Designing a minibinder for a Streptomyces cellulose binding domain-containing protein

The target is a cellulose binding domain-containing protein from Streptomyces. The site is a patch of strands and nearby loop that mixes aromatic, aliphatic and polar side chains.

Target sequence: SSPSPSGAAPSRTARPSRTADPTPEPDPEPQGTSSGAAETPGADPPAACQVDYDVLNQWPEGYQAAVTVTTRHTLDGWRVAFTVPEGHRVTHMWDASVHQTGGRVTATAADYNAAVAAGGHLSFGFLTARQGSDTRAYDFTLNGRVCEVA

Starting binder, 65 residues: GPFSEKAFLASLSPGARERIKRIIRRMLRRGILHPRFTDEQMRFFEESGIAPADAVSFFKALRAQ

This is the structural model for those sequences.
């Protein structure tokens, strides 16, 4: 019947997201700033947001992913932008409204999830059509600020 | 085109219809926001002619109710 899924649903997780942040194998949790009481002049400030990108299902012609963003700051409205590989088309999104130009995708808050407390999180999910097996998403921003990928 | 729950369900055998309803309703009862289907469920979809995108759309449609 369906030519799509053939045991391909279990997909690997969000590993290919490269952030612009340095490559700390040791996971230096703070990148140097007042997150926790230390005052370290000259250190990079902590990221405004942290992203958990999870590929939930995949099949030959597409995949499903969820994005959870933890924010340092209170939000009243949000827009998350990220890049998908060339040729990937986001066909559905929920808990956010989608806009896509080329590989750049923007998820804009719905009315019911636009308010997020500092330290809280937001999430949305989407389906993407693509050829091949690539499921990466990368270069995440929240309201224009670069996020770390967890 | 927009997803039609009626058309989707009408396209399935009665057994497949009841099974996908049960799977999705259980997820909704548990408060799941983003469905993750097991390998066994994905095989069920393939054998029953259920596209994974339609299964997710059905989840979204039932969640909105």
């Amino acid at each position: 019947s369906s030519p799509s899924p053939s045991g391909a649903a279990p997909s690997r997780t969000a590993r290919p997201s490269r952030t612009a942040d340095p490559t700390p194998e040791p996971d230096p949790e703070p990148q140097g700033t007042s997150s926790g009481a230390a005052e370290t002049p000259g250190a990079d400030p902590p990221a405004a947001c942290q992203v958990d990108y999870d590929v939930l299902n995949q099949w030959p012609e597409g995949y499903q992913a969820a994005v959870t963003v933890t924010t340092r700051h209170t939000l009243d409205g949000w827009r998350v932008a990220f890049t998908v590989p060339e040729g990937h088309r986001v066909t559905h999104m929920w808990d956010a409204s989608v806009h896509q130009t080329g590989g750049r995708v923007t998820a804009t808050a719905a009315d019911y999830n636009a308010a997020v407390a500092a330290g809280g999180h937001l999430s949305f999910g989407f389906l993407t059509a693509r050829q091949g097996s690539d499921t990466r998403a990368y270069d995440f921003t929240l309201n224009g600020r670069v996020c770390e990928v967890a | 085109g927009p997803f039609s729950e009626k058309a989707f369900l009408a396209s399935l055998s009665p057994g497949a219809r009841e099974r996908i309803k049960r799977i999705i309703r259980r997820m909704l009862r548990r408060g799941i926001l983003h469905p993750r289907f097991t390998d066994e469920q994905m095989r069920f979809f393939e054998e029953s002619g259920i596209a994974p995108a339609d299964a997710v759309s059905f989840f979204k449609a039932l969640r909105a109710q």

The starting binder meets this site with a loop and a helix. The loop, from His34 to Phe37, lies against target residues including Asp54, Leu56, Asn57 and Gln64. Helix 4 brings the binder's Pro52, Val56, Lys60 and Arg63 toward the target's Trp59, Trp94, Asp95 and Leu127.

All structures and binding outcomes here are computed predictions, and none has been measured. Each variant makes one substitution in the best design so far, called the incumbent, and is compared with it.

1. Q: What happens when the binder's loop residue Ile50 is changed to Gln? A: Predicted affinity decreases. Ile50 has no lasting contact with the target, and the variant cannot be placed with confidence, so contacts do not explain the result. Isoleucine may support the binder's own fold in a way that polar glutamine cannot. The starting design remains the incumbent.

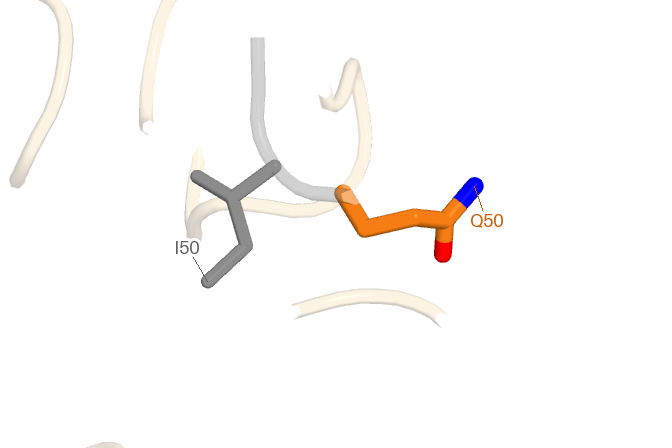
Ile50 to Gln, with the variant laid onto the earlier pose, the old side chain gray and the new one orange; target residues, blue in the close-ups, are too distant to be drawn here. Throughout, dashed lines are the polar contacts of just the one model drawn; the text counts only contacts that most of the models share.

2. Q: How does Pro52 to Ala, in the binder's helix 4, fare? A: It is expected to hurt. Pro52 rests against the target's Trp59, a common pairing of a proline ring with an aromatic face. Alanine offers less surface and a more flexible backbone, either of which could matter, though the variant's pose is too uncertain to tell. Pro52 stays.

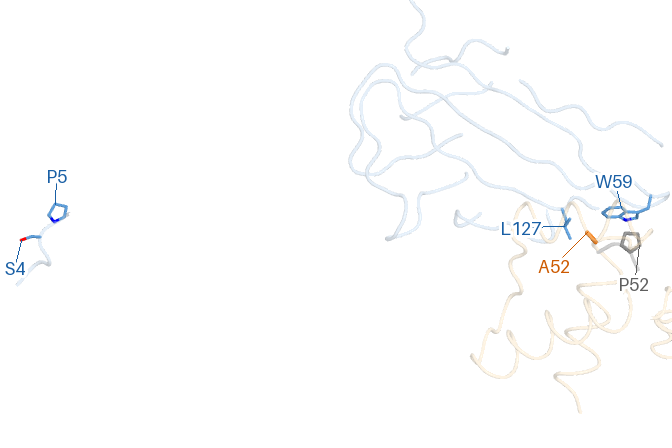
Pro52 to Ala, shown with the target's Ser4, Pro5, Trp59 and Leu127.

3. Q: What about Gly49 to Ala, in the loop leading into helix 4? A: The substitution is computed to be unfavorable. Gly49 makes no consistent target contact, and no reliable binding arrangement emerges for the variant. Glycine permits backbone angles that strain other residues, so the added methyl group may disturb this turn. The incumbent is unchanged.

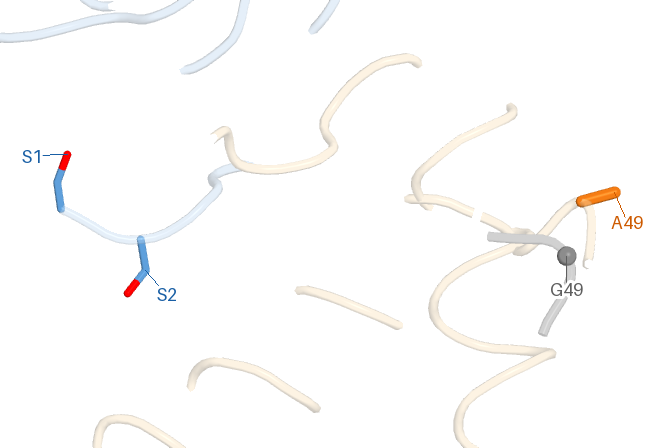
Gly49 to Ala, shown with the target's Ser1 and Ser2.

4. Q: What does Leu33 to His do in the binder's site-facing loop? A: Predicted affinity increases. Leu33 only grazes the target's Trp94 and Ser123, and His33 has no stable contact in this variant. The binder's Lys60 also loses its hydrogen bond to the backbone of target Met93. The contacts do not account for the gain, although a polar residue may suit this peripheral position better than leucine. The His33 variant becomes the incumbent.

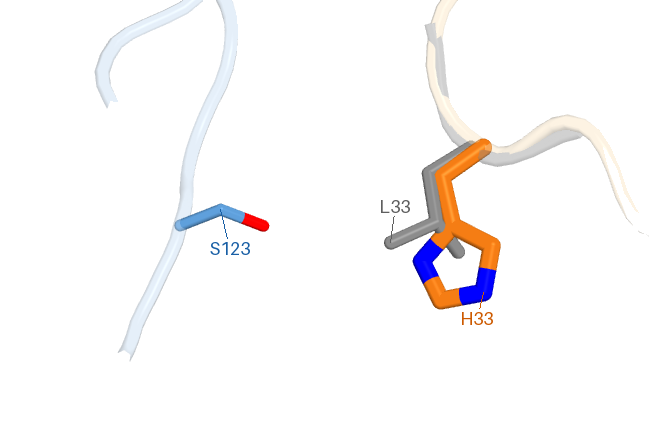
Leu33 to His, shown with the target's Ser123.

5. Q: In the same loop, what is the effect of Arg36 to His? A: It is expected to hurt badly. Arg36 forms a salt bridge with the target's Asp54 and lies against Leu56. Histidine is shorter and mostly uncharged at neutral pH, so it probably cannot preserve that ion pair. The prediction gives no dependable pose for the variant, and Arg36 is kept.

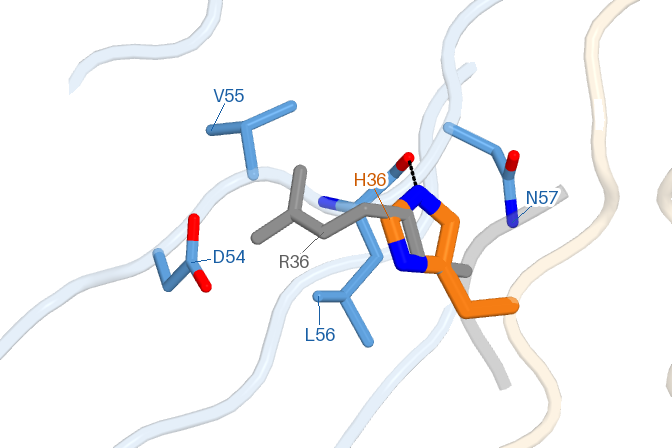
Arg36 to His, shown with the target's Asp54, Val55, Leu56 and Asn57.

6. Q: How does the binder respond to Pro35 to Thr, one position earlier? A: Predicted affinity decreases sharply. The backbone of Pro35 hydrogen bonds to the target's Asn57 and Gln64, whereas the threonine variant's placement is uncertain. Proline's ring restricts the backbone and may hold the loop in the shape these bonds need. The substitution is dropped.

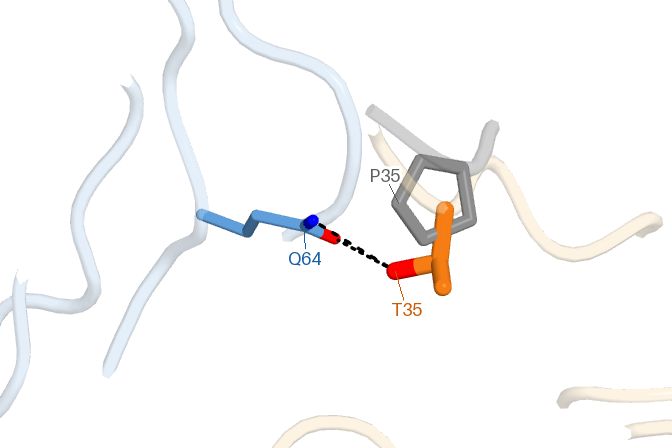
Pro35 to Thr, shown with the target's Gln64.

7. Q: What follows from Arg36 to Phe? A: This is computed to be highly unfavorable. Phenylalanine could in principle cover the target's Leu56, as arginine does, but it has no charge to offer Asp54. With no trustworthy pose to inspect, the likeliest reading is that a nonpolar surface cannot replace the salt bridge. The incumbent retains Arg36.

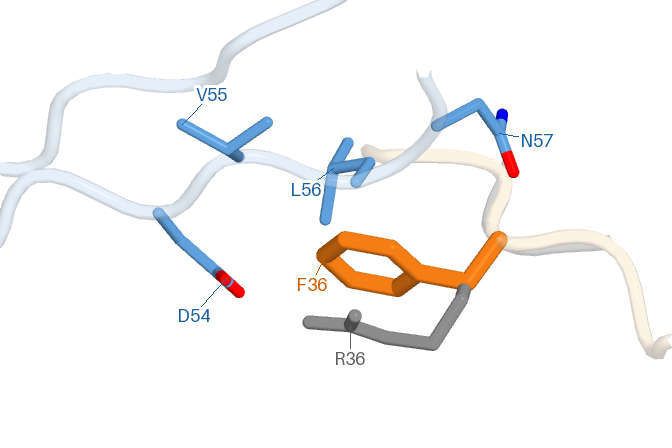
Arg36 to Phe, with the variant laid onto the earlier pose beside the target's Asp54, Val55, Leu56 and Asn57.

8. Q: How does Phe37 to Leu, the next position along the loop, turn out? A: A large decrease in affinity is predicted. Phe37 hydrogen bonds to the target's Asn57 through its backbone, which leucine could also do, yet the variant has no well-defined position on the target. The aromatic ring may help brace the loop, but the contacts leave the cause open. Phe37 stays.

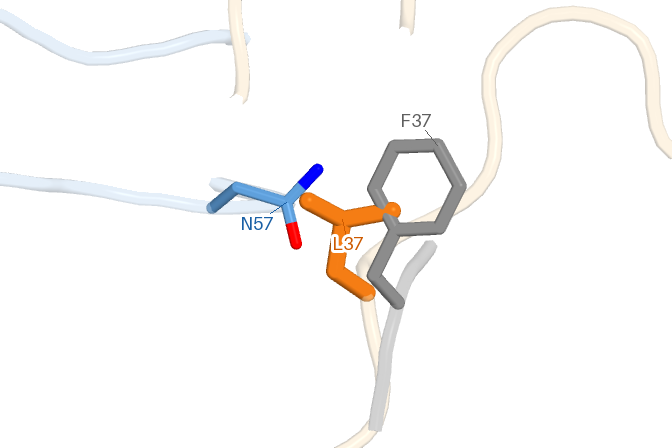
Phe37 to Leu, with the variant laid onto the earlier pose beside the target's Asn57.

9. Q: What comes of Ser57 to Ile in the binder's helix 4? A: It is expected to help greatly. The small, polar serine hardly reaches the target's His92 and Trp94, while isoleucine packs against both and against Leu127. Its branched hydrocarbon side chain appears to fill a largely nonpolar space that serine leaves open. This variant, carrying His33 and Ile57, is the new incumbent.

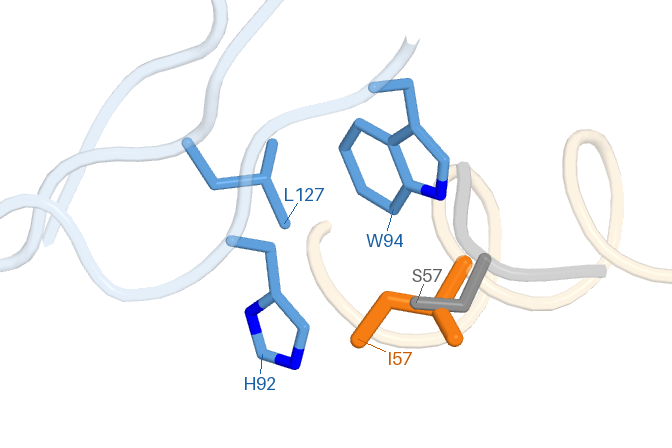
Ser57 to Ile, shown with the target's His92, Trp94 and Leu127.

10. Q: Back in the binder's loop, how does Arg36 to Gln compare? A: Predicted affinity decreases steeply. Gln36 still lies against the target's Leu56 and forms a hydrogen bond to its backbone, but the salt bridge to Asp54 is gone. Together with the histidine and phenylalanine variants, this suggests that the position needs a positive charge with enough reach to meet the aspartate. Arg36 remains.

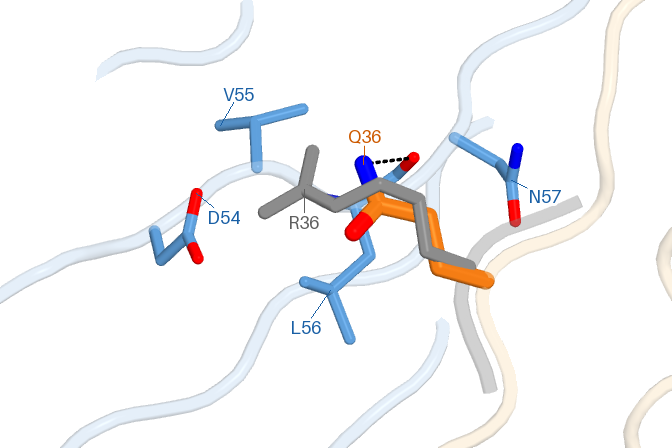
Arg36 to Gln, shown with the target's Asp54, Val55, Leu56 and Asn57.

11. Q: What happens with Ile57 to Tyr on the binder's helix? A: The change is computed to be strongly unfavorable. Tyrosine touches the same target residues as isoleucine, namely His92, Trp94 and Leu127, so the identity of its neighbors does not explain the drop. Its long, flat ring may fit between them less well than a compact aliphatic group. Ile57 is retained.

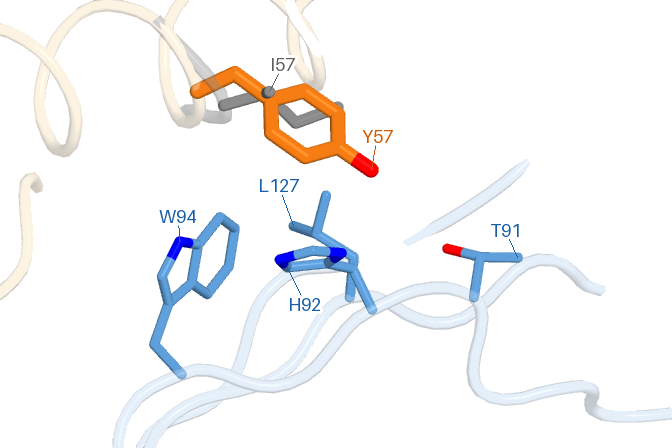
Ile57 to Tyr, shown with the target's Thr91, His92, Trp94 and Leu127.

12. Q: What does Ala53 to Tyr do, a turn earlier in helix 4? A: It is expected to hurt considerably. Ala53 just brushes the target's Trp59 and Leu127. Tyr53 packs against Trp59, and the binder's Arg63 regains a salt bridge to target Asp95 that the incumbent lacks. These added contacts do not explain a loss; perhaps the bulky ring alters how the helix sits. The incumbent keeps Ala53.

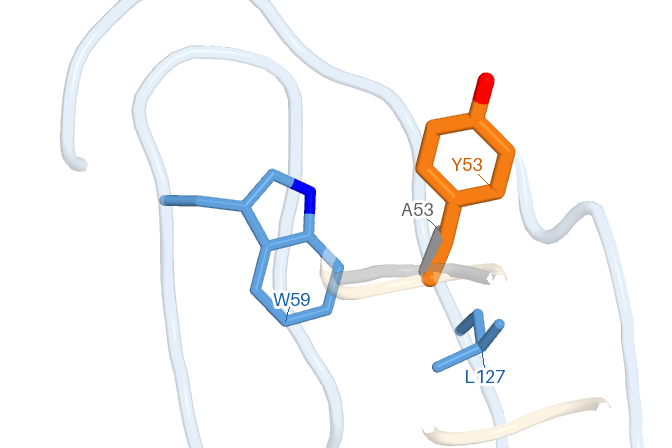
Ala53 to Tyr, shown with the target's Trp59 and Leu127.

13. Q: How does Pro35 to Tyr fare in the binder's loop? A: Predicted affinity decreases. Tyr35 keeps the backbone hydrogen bond to the target's Asn57 but loses the one to Gln64, and the binder's His34 comes away from target Phe124. In exchange, the binder's Arg36 bonds to the backbone of target Val55, and its Ala53 settles against target Trp59. As with threonine, removing proline may let the loop shift from a better arrangement. Pro35 stays.

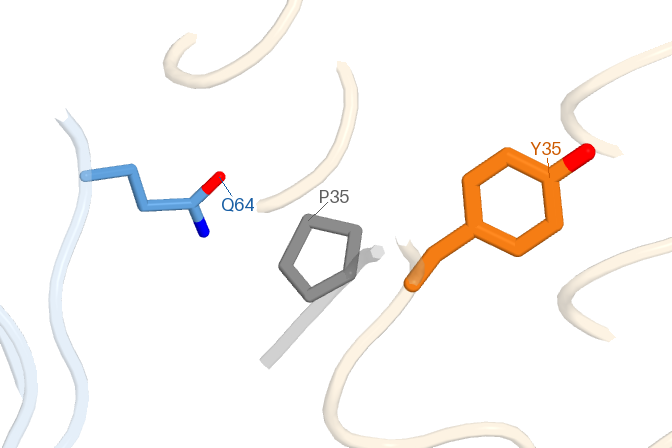
Pro35 to Tyr, shown with the target's Gln64.

14. Q: What is the result of Ile57 to Lys in helix 4? A: It is computed to be unfavorable. Lysine maintains contact with the target's His92, Trp94 and Leu127 and adds a hydrogen bond to His92. That bond may not repay the cost of confining a flexible, charged side chain on a mostly nonpolar patch. Isoleucine, the best of the residues tried here, is kept.

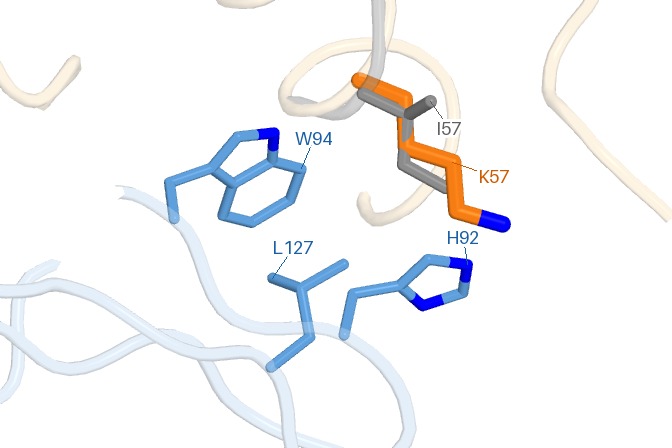
Ile57 to Lys, shown with the target's His92, Trp94 and Leu127.

15. Q: What does Ala53 to Glu change on the same helix? A: Predicted affinity is essentially unchanged. Glutamate replaces alanine's faint contacts with a hydrogen bond to the target's Trp59. Its flexible side chain may be accommodated more easily than tyrosine's ring, while the bond may be worth little more than those it could make with water. The incumbent stands, with Ala53.

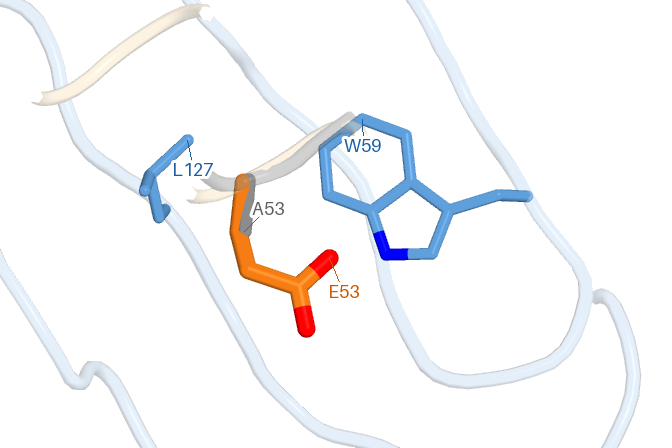
Ala53 to Glu, shown with the target's Trp59 and Leu127.

16. Q: How does Lys60 to Tyr, farther along helix 4, compare? A: It is expected to help. Both side chains lie against the target's Trp94, but tyrosine presents a broad aromatic surface that may suit the indole ring better. The binder's Arg63 also recovers its salt bridge to target Asp95. Meanwhile, the binder's Pro35 and Phe37 lose their backbone hydrogen bonds to target Asn57, and Phe37 stops packing against it, so the gain may reflect a wider adjustment. The Tyr60 variant becomes the incumbent.

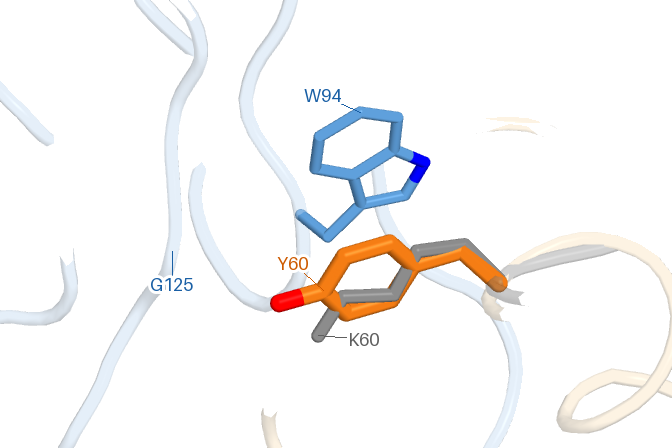
Lys60 to Tyr, with the old binder laid onto the new pose beside the target's Trp94 and Gly125.

The best design overall carries Leu33 to His, Ser57 to Ile and Lys60 to Tyr. Its predicted binding is far better than the starting design's, and its interface is modelled with confidence. In this complex, the binder's His33 hydrogen bonds to target Asp95, and its Met42 rests against target Asn57.

Final binder: GPFSEKAFLASLSPGARERIKRIIRRMLRRGIHHPRFTDEQMRFFEESGIAPADAVIFFYALRAQ

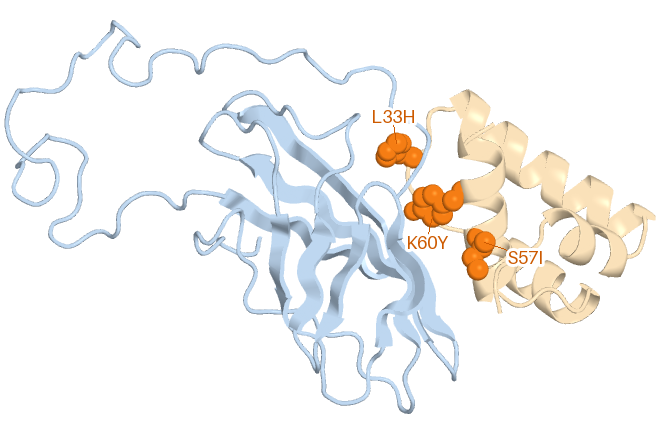
The whole final complex, with the target pale blue, the binder pale orange and the side chains that differ from the start as orange spheres.

For this target, the predictions favor a well-shaped loop paired with a helix that covers the surface around Trp94. In the binder's loop, they favor Arg36 for its charge opposite target Asp54, Pro35 for presenting its backbone to target Gln64, phenylalanine over leucine at 37, and histidine over leucine at 33. On the helix, they favor Pro52 against target Trp59, a compact, branched hydrophobic residue at 57 against target His92, Trp94 and Leu127, and tyrosine at 60 against Trp94. The binder's His34, Val56 and Arg63 also contribute contacts, but their importance is untested.

The predictions argue against removing the charge at binder position 36, replacing either interface proline, putting tyrosine at 53 or 57, or putting lysine at 57. They also favor keeping Gly49 and Ile50, despite their lack of steady target contacts. An added hydrogen bond or a larger side chain does not by itself raise predicted affinity; fit to the local surface appears to matter more.